Mutations in an antibody Fv modelled against a YdhG-like protein

The target is a YdhG-like domain-containing protein from Dysgonomonas, possibly a single domain of it.

Target sequence (residues unprefixed): MELRPIDSYFLQHNDHINVCLQFLRQHILNLDENISESWKYEMPFFVYKKQMCCYLWVHKKLNQPYIGIVEGALVNNPALIQEGRARMKILLINPYEDLPMETINDILQQMLAIYKK

Starting Fv (heavy chain H:, light chain L:, each numbered sequentially): VH: DVQLQESGPSLVKPSQTLSLTCSVTGDSVGDLVYSWIRKFPGNRLEYMGYVTLSGKTGYNPSLKSRISITRDTSKNQYYLDLNSVTTEDTATYYCANTITRYWGQGTLVTVSA VL: DIVLTQSPATLSVTPGNSVSLSCRASQSVDLWIHWYQQKSHESPRLLIKADYSRASGIPSRFSGSGSGTDFTLSINSVETEDFGMYFCQQSSDDLYTFGGGTKLEIK

This is the structural model for those sequences.
Amino acid sequence: MELRPIDSYFLQHNDHINVCLQFLRQHILNLDENISESWKYEMPFFVYKKQMCCYLWVHKKLNQPYIGIVEGALVNNPALIQEGRARMKILLINPYEDLPMETINDILQQMLAIYKK
Amino acid sequence: DVQLQESGPSLVKPSQTLSLTCSVTGDSVGDLVYSWIRKFPGNRLEYMGYVTLSGKTGYNPSLKSRISITRDTSKNQYYLDLNSVTTEDTATYYCANTITRYWGQGTLVTVSA
Amino acid sequence: DIVLTQSPATLSVTPGNSVSLSCRASQSVDLWIHWYQQKSHESPRLLIKADYSRASGIPSRFSGSGSGTDFTLSINSVETEDFGMYFCQQSSDDLYTFGGGTKLEIK
Repeated sequence: MELRPIDSYFLQHNDHINVCLQFLRQHILNLDENISESWKYEMPFFVYKKQMCCYLWVHKKLNQPYIGIVEGALVNNPALIQEGRARMKILLINPYEDLPMETINDILQQMLAIYKK
Repeated sequence: DVQLQESGPSLVKPSQTLSLTCSVTGDSVGDLVYSWIRKFPGNRLEYMGYVTLSGKTGYNPSLKSRISITRDTSKNQYYLDLNSVTTEDTATYYCANTITRYWGQGTLVTVSA
Repeated sequence: DIVLTQSPATLSVTPGNSVSLSCRASQSVDLWIHWYQQKSHESPRLLIKADYSRASGIPSRFSGSGSGTDFTLSINSVETEDFGMYFCQQSSDDLYTFGGGTKLEIK
């Protein structure tokens, strides 16, 4: 039985990264009934009614999971990294520590509000 | 603010390689997905291909081995190379961000002897 | 490859009347259709997103409908500023395709 490409993506990293990414995957899907996942451009995108909101990735140099926020300029949180970007921002996540859920939820709720308008 | 600007020659001879540059300001070429699209005389649009944040590419099968899309993140630019052009490649070429759907203003390239 | 067929190729309309532009896909694209307007010497302008929401600044006389293979762009009470080319575009596949376009002419 073959796994869908999106399912394979969430299994291909080390155990700590896989667990972190899989948790974030389920958390994002549970934010709203209109959020779904989509495998696009060999990336795991999350969409609100077919509008791409964010994606989950691993930073190659830092070897850390991150959430890429497509409209990051409209989301304000000091944990977001913009550096040279006018629009997109990323949230780096340390997979070896407790997840900063207050920060994650603040960012994701602001993001979702952009698309519910 | 985000801007995409196409640059390159306006005239290319048949059998040569058409090379274009997209200069991006306000966003990073290393983020999301960037693409090339062309509009032929007669107003037909053709999606040519894309490059992702990881550097992977996808190309329109009609262009197959003739097309190459590359990038230089240090210059915040990405490029189109289209080999072995003919007069049928005369078109206005646009660069665009595939996810945010911002487009450049376009550049006309004429392929003529 | 997903082929989008737009009809009619040209549509002449008197301002004030309503029109519908058709886009048919060769296979299901779910809801993944966007609509663009393009006027002479301009880049394509996004009108209708895949969730049928209008892009920023698009008047309410524009609306989209359909799913699967059959899609419609509706323009209620056409205004003279609406003439130009209209394209549907699918993003169900990573390689986008565009329809051949409908030219809207003011009669």

All structures and binding changes reported here are computational predictions rather than experimental observations.

Step 1 combines H:D27Y, L:L31I and L:S53K. In the starting design, H:D27 grazes A86, R87 and M88, L:L31 rests against K50, and L:S53 brushes Q51. With these mutations in place, predicted binding falls sharply. The variant cannot be placed reliably on the target, so the cause is unclear, although a new lysine near K49 and K50 could be repelled.

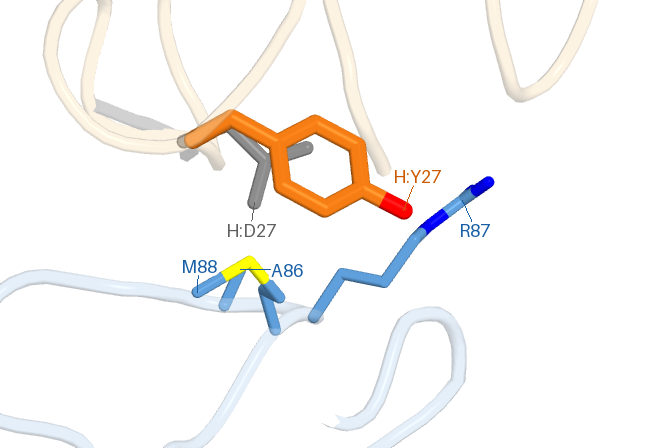
H:D27Y overlaid on the earlier pose near A86, R87 and M88, with the old side chain gray, the new one orange and target residues blue. Dashes in these pictures mark polar contacts in a single prediction; the text follows the consensus of the predictions, so the two can differ.

Step 2 makes H:Y50Q, H:I99F and L:K49E. H:Y50 lies against Y41, H:I99 nestles among Y41, F45, M52 and V70, and L:K49 hydrogen-bonds to Q51. The predicted binding call is a large loss. No dependable pose emerges. A phenyl ring may be too large for the hydrophobic patch, but the other mutations could equally be responsible.

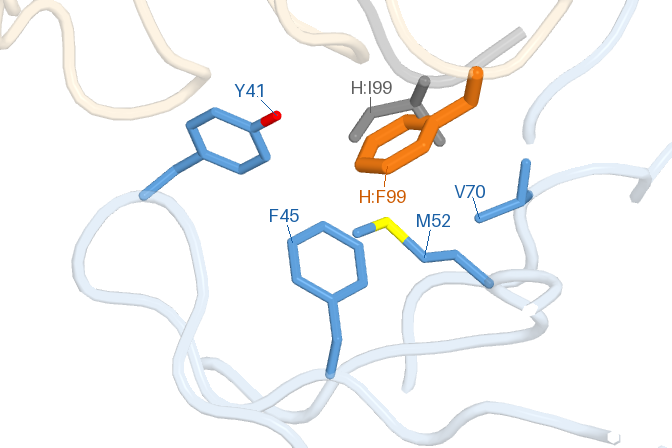
H:I99F overlaid on the earlier pose, with Y41, F45, M52 and V70.

Step 3 introduces H:Y102W, L:L31W and L:W32Y. H:Y102 hydrogen-bonds to R87, L:L31 touches K50, and L:W32 lies against K40 and K50. The set is predicted to weaken binding. The new tryptophans still touch R87 and K50, but the hydrogen bond goes, L:Y32 holds no stable contact, and the salt bridge from L:D30 to K50 is lost. The original indole at L:32 may cover the lysine chains better than a smaller ring.

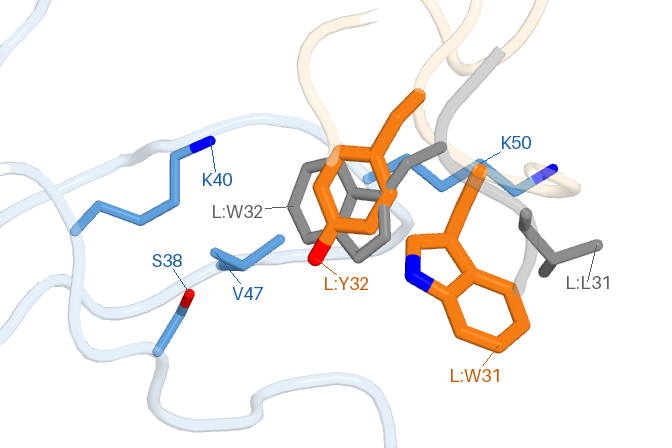
L:W32Y and L:L31W with S38, K40, V47 and K50.

Step 4 tests H:S54P, H:T100V and L:D94Y. H:S54 skims W57, H:T100 contacts R87, and L:D94 sits against K40 and Y41, hydrogen-bonding to the Y41 backbone. With these substitutions, modelled binding drops steeply. The pose is too uncertain to read. Replacing a small carboxylate beside K40 with a bulky ring is one plausible cause.

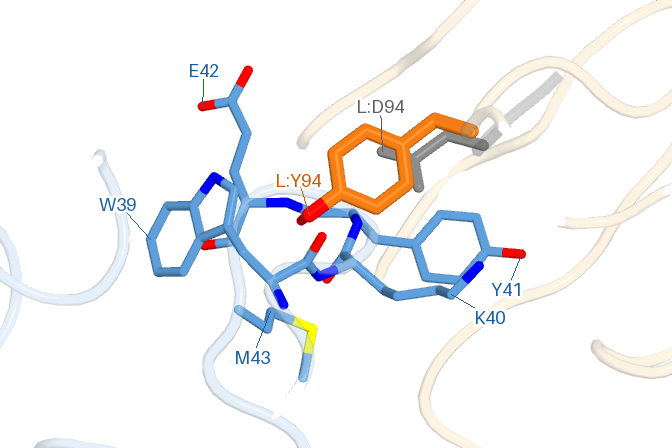
L:D94Y overlaid on the earlier pose, with K40, Y41 and E42.

Step 5 brings together H:D31E, H:L32D and H:R101P. H:D31 forms a salt bridge with R85 and touches M88, H:L32 contacts Y55 and M88, and H:R101 has no stable partner. The computed binding call is a large gain, and this variant becomes the running best. H:E31 keeps the salt bridge, H:D32 retains M88, and H:P101 grazes R87. H:V2 and H:D27 now lie against A86, with H:D27 hydrogen-bonding to its backbone, while H:Y50 leaves Y41 and H:I99 leaves Y41 and M52. Adding an acid and removing an arginine probably suits the positive loop bearing R85 and R87, and proline may stiffen CDR-H3, but the contributions cannot be separated.

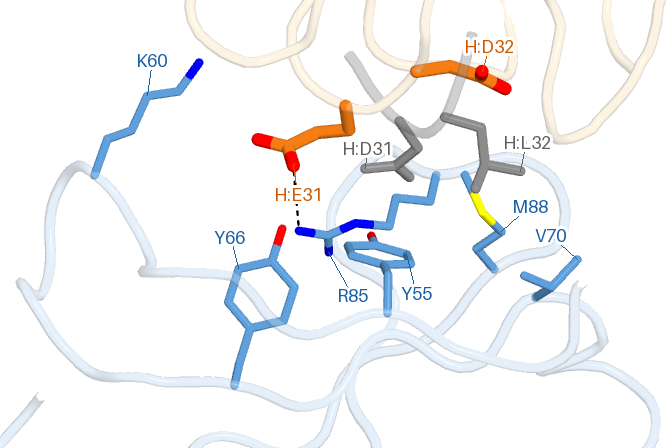
H:D31E and H:L32D with Y55, R85 and M88.

Step 6 makes L:D51T alone, at a CDR-L2 aspartate that touches and hydrogen-bonds to Q51. The mutation improves predicted binding and is carried forward in the new running best. L:T51 has no persistent target contact, so the contacts do not explain the gain. The aspartate's hydrogen bond may not have repaid the cost of stripping water from a charged group.

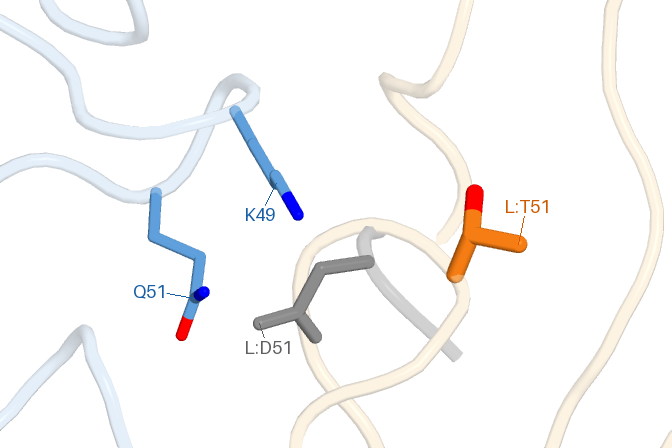
L:D51T with K49 and Q51.

Step 7 combines H:S54T, H:Y102L and L:Y96S. H:S54 and H:Y102 lightly touch W57 and A86, respectively, while L:Y96 lies against Y41 and hydrogen-bonds to it. With these in place, predicted binding falls far below the running best. H:T54 settles against W57, but H:L102 and L:S96 lose touch with the target, and a hydrogen bond from H:S28 to the G84 backbone disappears. Serine may be too short to support Y41.

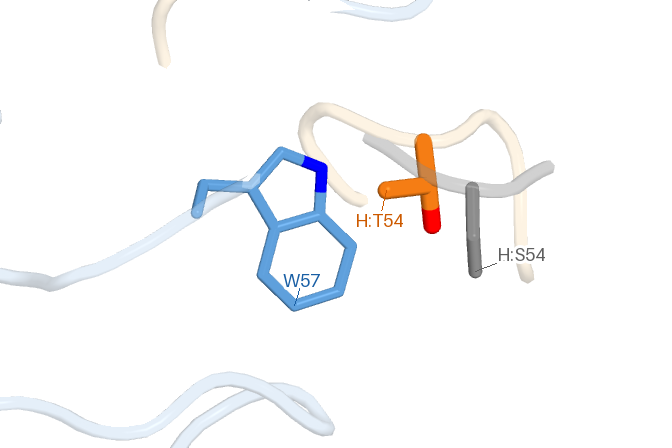
H:S54T with W57.

Step 8 introduces H:Y34W, L:S92E and L:Y96L. H:Y34 has no stable contact, the L:S92 backbone hydrogen-bonds to K40, and L:Y96 engages Y41. The predicted call is essentially no change, and the running best is retained. H:W34 gains no partner, L:E92 keeps the backbone bond, and L:L96 only brushes Y41. Hydrogen bonds to G84 and R87 are lost, while H:S28 packs against G84 and H:T100 against M88. The L:Y96 hydrogen bond thus seems dispensable in this combination.

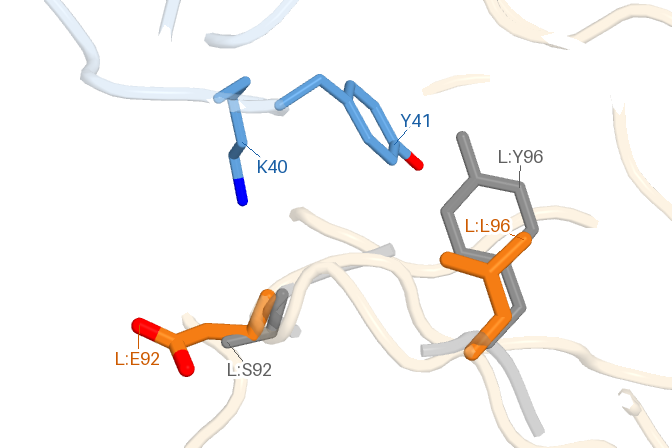
L:Y96L and L:S92E with K40 and Y41.

Step 9 tests H:D32E, L:S91M and L:Y96F. H:D32 rests on M88, the L:S91 backbone bonds to K40, and L:Y96 again engages Y41. Together they weaken modelled binding. L:M91 keeps its backbone bond and L:F96 still contacts Y41, without the hydrogen bond, but H:E32 scarcely reaches M88. H:I99 regains Y41 and loses a backbone bond to R87, while H:L53 gains one to K60. Given step 8, a looser hold on R87 and M88 together may matter more than the missing hydroxyl.

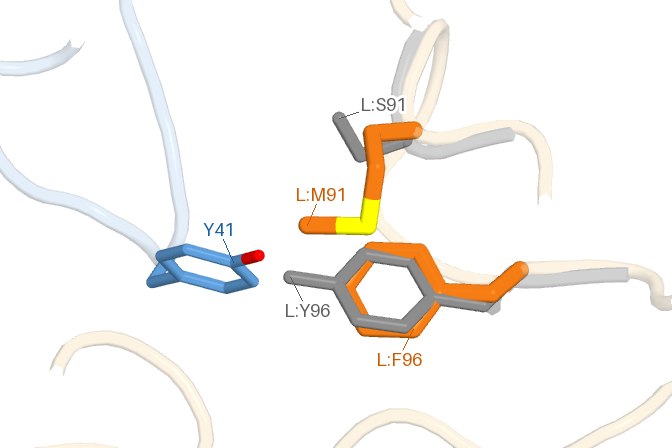
L:S91M and L:Y96F with Y41.

Step 10 changes CDR-L3 through L:S92H, L:D93L and L:D94H. L:S92 bonds to K40 through its backbone, L:D93 grazes K40, and L:D94 holds K40 and Y41. With the loop so altered, predicted binding falls steeply. The L:92 backbone bond survives, but L:L93 and L:H94 make no lasting contact, and Y41 loses both its contact with H:T52 and its hydrogen bond with L:Y96. Removing the acids beside K40 probably loosens this whole region.

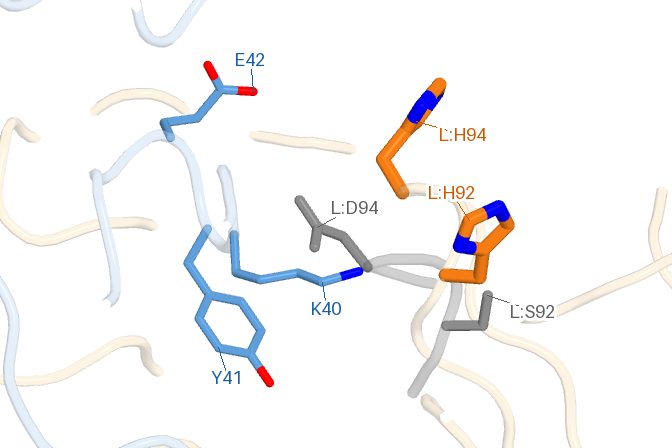
L:D94H and L:S92H with K40, Y41 and E42.

Step 11 makes H:G26Y, H:S28I and H:T52Y. H:G26 skims G84, R85 and A86, H:S28 hydrogen-bonds to the G84 backbone through both main chain and side chain, and H:T52 touches Y41. The computed binding call is a loss. H:Y26 still only skims the loop, H:Y52 reaches Y41 and E42, and H:I28 touches G84 without hydrogen-bonding. The added bulk apparently fails to replace polar pairing with the target backbone.

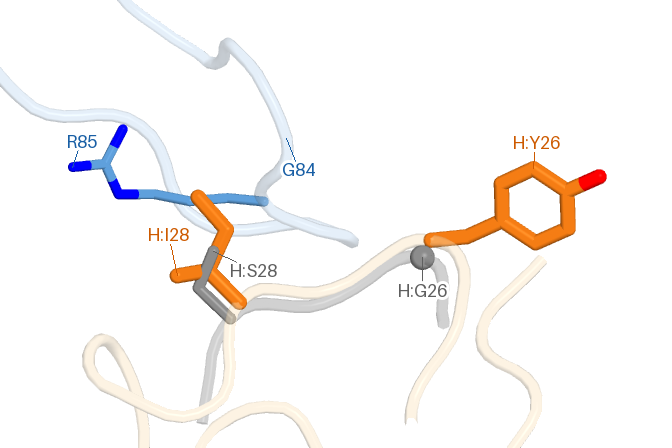
H:S28I and H:G26Y with G84 and R85.

Step 12 combines H:E31D, H:T98V and L:Y96E. H:E31 is salt-bridged to R85, and H:T98 and L:Y96 both contact Y41. The set has no appreciable effect on predicted binding and is not retained. H:D31 keeps the salt bridge, though close to the like-charged E83, H:V98 still touches Y41, and L:E96 hydrogen-bonds to it. Preserving the main interactions likely explains the tolerance, and glutamate at H:31 may not have been essential to step 5.

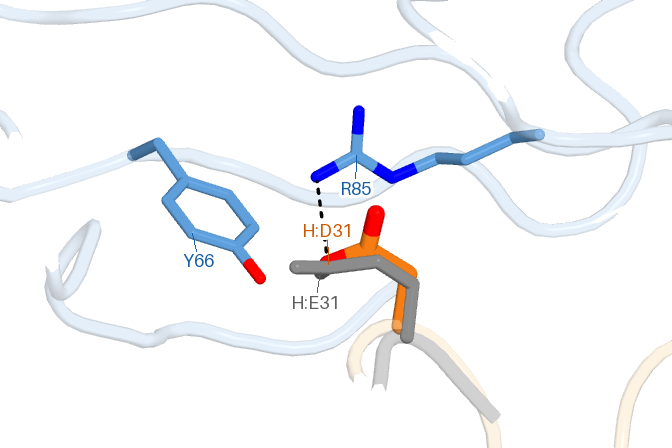
H:E31D with Y66 and R85.

Step 13 introduces H:D27G, H:I99L and L:D94E. H:D27 bonds to the A86 backbone, H:I99 contacts F45, V70 and M88 with a backbone bond to R87, and L:D94 holds K40 and Y41. With these mutations, modelled binding falls sharply. No reliable pose is obtained. Glycine removes a bonding side chain, and the other swaps preserve chemistry while altering shape or reach, so any of them could spoil a close fit.

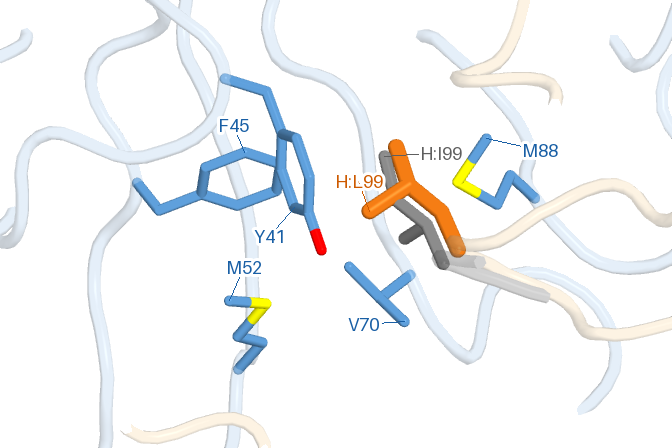
H:I99L with Y41, F45, M52, V70 and M88.

Step 14 makes L:Y52S, at a CDR-L2 residue with no stable target contact. The predicted binding call is about level, and the running best stands. Serine also finds no partner, suggesting that the ring contributes little.

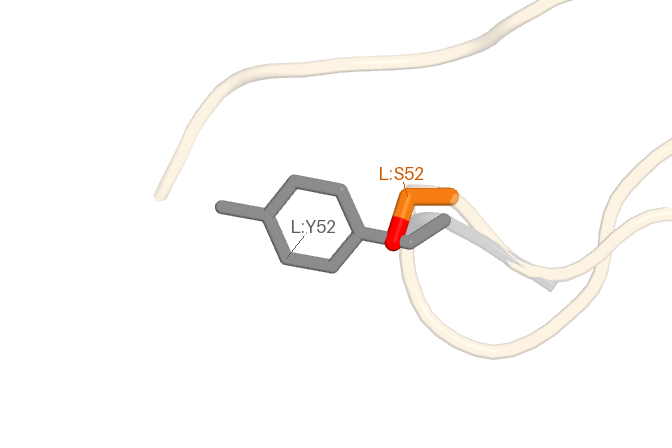
L:Y52S, with no target residue near enough to draw.

Step 15 tests L:S92E alone, where the serine backbone hydrogen-bonds to K40. The mutation leaves predicted binding essentially unchanged and is not kept. Glutamate preserves the bond but adds no salt bridge, consistent with a position that acts through its main chain.

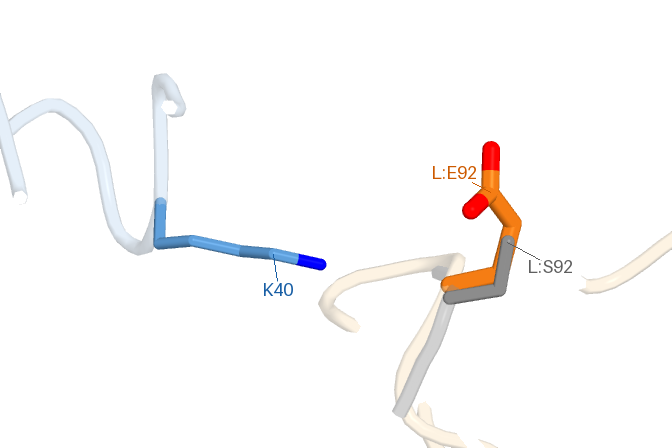
L:S92E with K40.

Step 16 combines H:V33Y, H:P101Q and L:A50F. H:V33 lies against Y41, H:P101 brushes R87, and L:A50 touches Q51. With these in place, computed binding drops heavily. The variant has no trustworthy pose. Aromatic rings may crowd sites that held small residues, and losing proline may loosen CDR-H3.

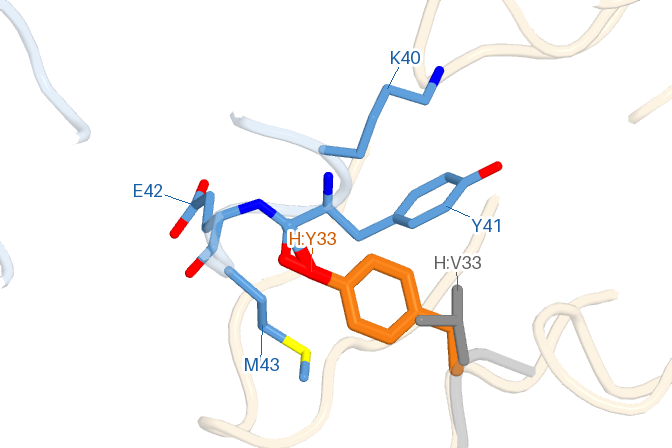
H:V33Y with K40, Y41, E42 and M43.

Step 17 makes L:D94F alone, replacing the aspartate that contacts K40 and bonds to the Y41 backbone. The predicted binding call is a large loss. Phenylalanine holds no stable contact, and it offers neither a hydrogen-bond acceptor nor a charge to complement K40. Since tyrosine, histidine and glutamate here also accompany large losses, the site probably needs both the carboxylate and its short reach.

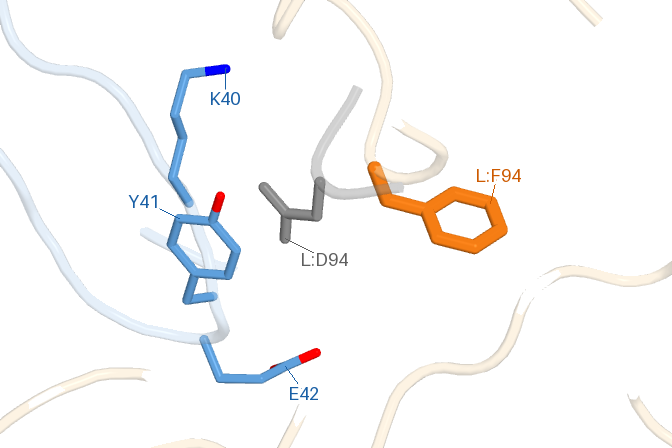
L:D94F with K40, Y41 and E42.

Step 18 makes L:V29I, at a CDR-L1 residue with no persistent target contact. The mutation has no clear effect on predicted binding and is not adopted. Isoleucine likewise finds no partner, so the extra methylene seems immaterial.

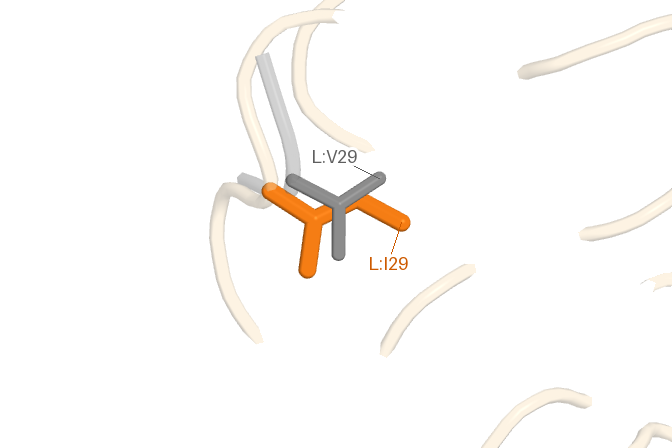
L:V29I, with no target residue near enough to draw.

The best design overall is that of step 6, carrying H:D31E, H:L32D, H:R101P and L:D51T. Its modelled interface is confident, and its predicted binding is far better than that of the starting Fv.

Final sequence: VH: DVQLQESGPSLVKPSQTLSLTCSVTGDSVGEDVYSWIRKFPGNRLEYMGYVTLSGKTGYNPSLKSRISITRDTSKNQYYLDLNSVTTEDTATYYCANTITPYWGQGTLVTVSA VL: DIVLTQSPATLSVTPGNSVSLSCRASQSVDLWIHWYQQKSHESPRLLIKATYSRASGIPSRFSGSGSGTDFTLSINSVETEDFGMYFCQQSSDDLYTFGGGTKLEIK

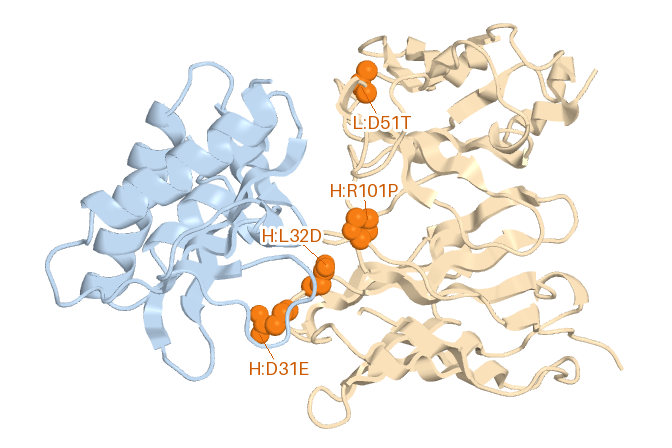
The final complex, with the target pale blue, the binder pale orange and side chains that differ from the start as orange spheres.

The predictions favor a binder that grips both K40 and Y41 and the loop from G84 to M88. The clearest requirement is aspartate at L:94, beside K40 and bonded to the Y41 backbone. Around it, the favored design places compact side chains at H:33, H:52 and H:98 against Y41, tryptophan at L:32 against K40 and K50, and an acid at L:30 opposite K50. L:91 and L:92 bond through their backbones, and L:96 accepts tyrosine, leucine or glutamate in the combinations tried.

At the arginine-bearing loop, the predictions favor an acid at H:31 for R85, aspartate at H:32 together with proline at H:101, and small hydrogen-bonding residues at H:27 and H:28. Isoleucine at H:99 covers F45, V70 and M88, and threonine is preferred to aspartate at L:51. The changes to avoid are replacing L:D94, reshaping H:I99, giving up bonds to the loop backbone for bulk, and putting large rings in place of small contact residues, although only the first is supported by a mutation tested alone.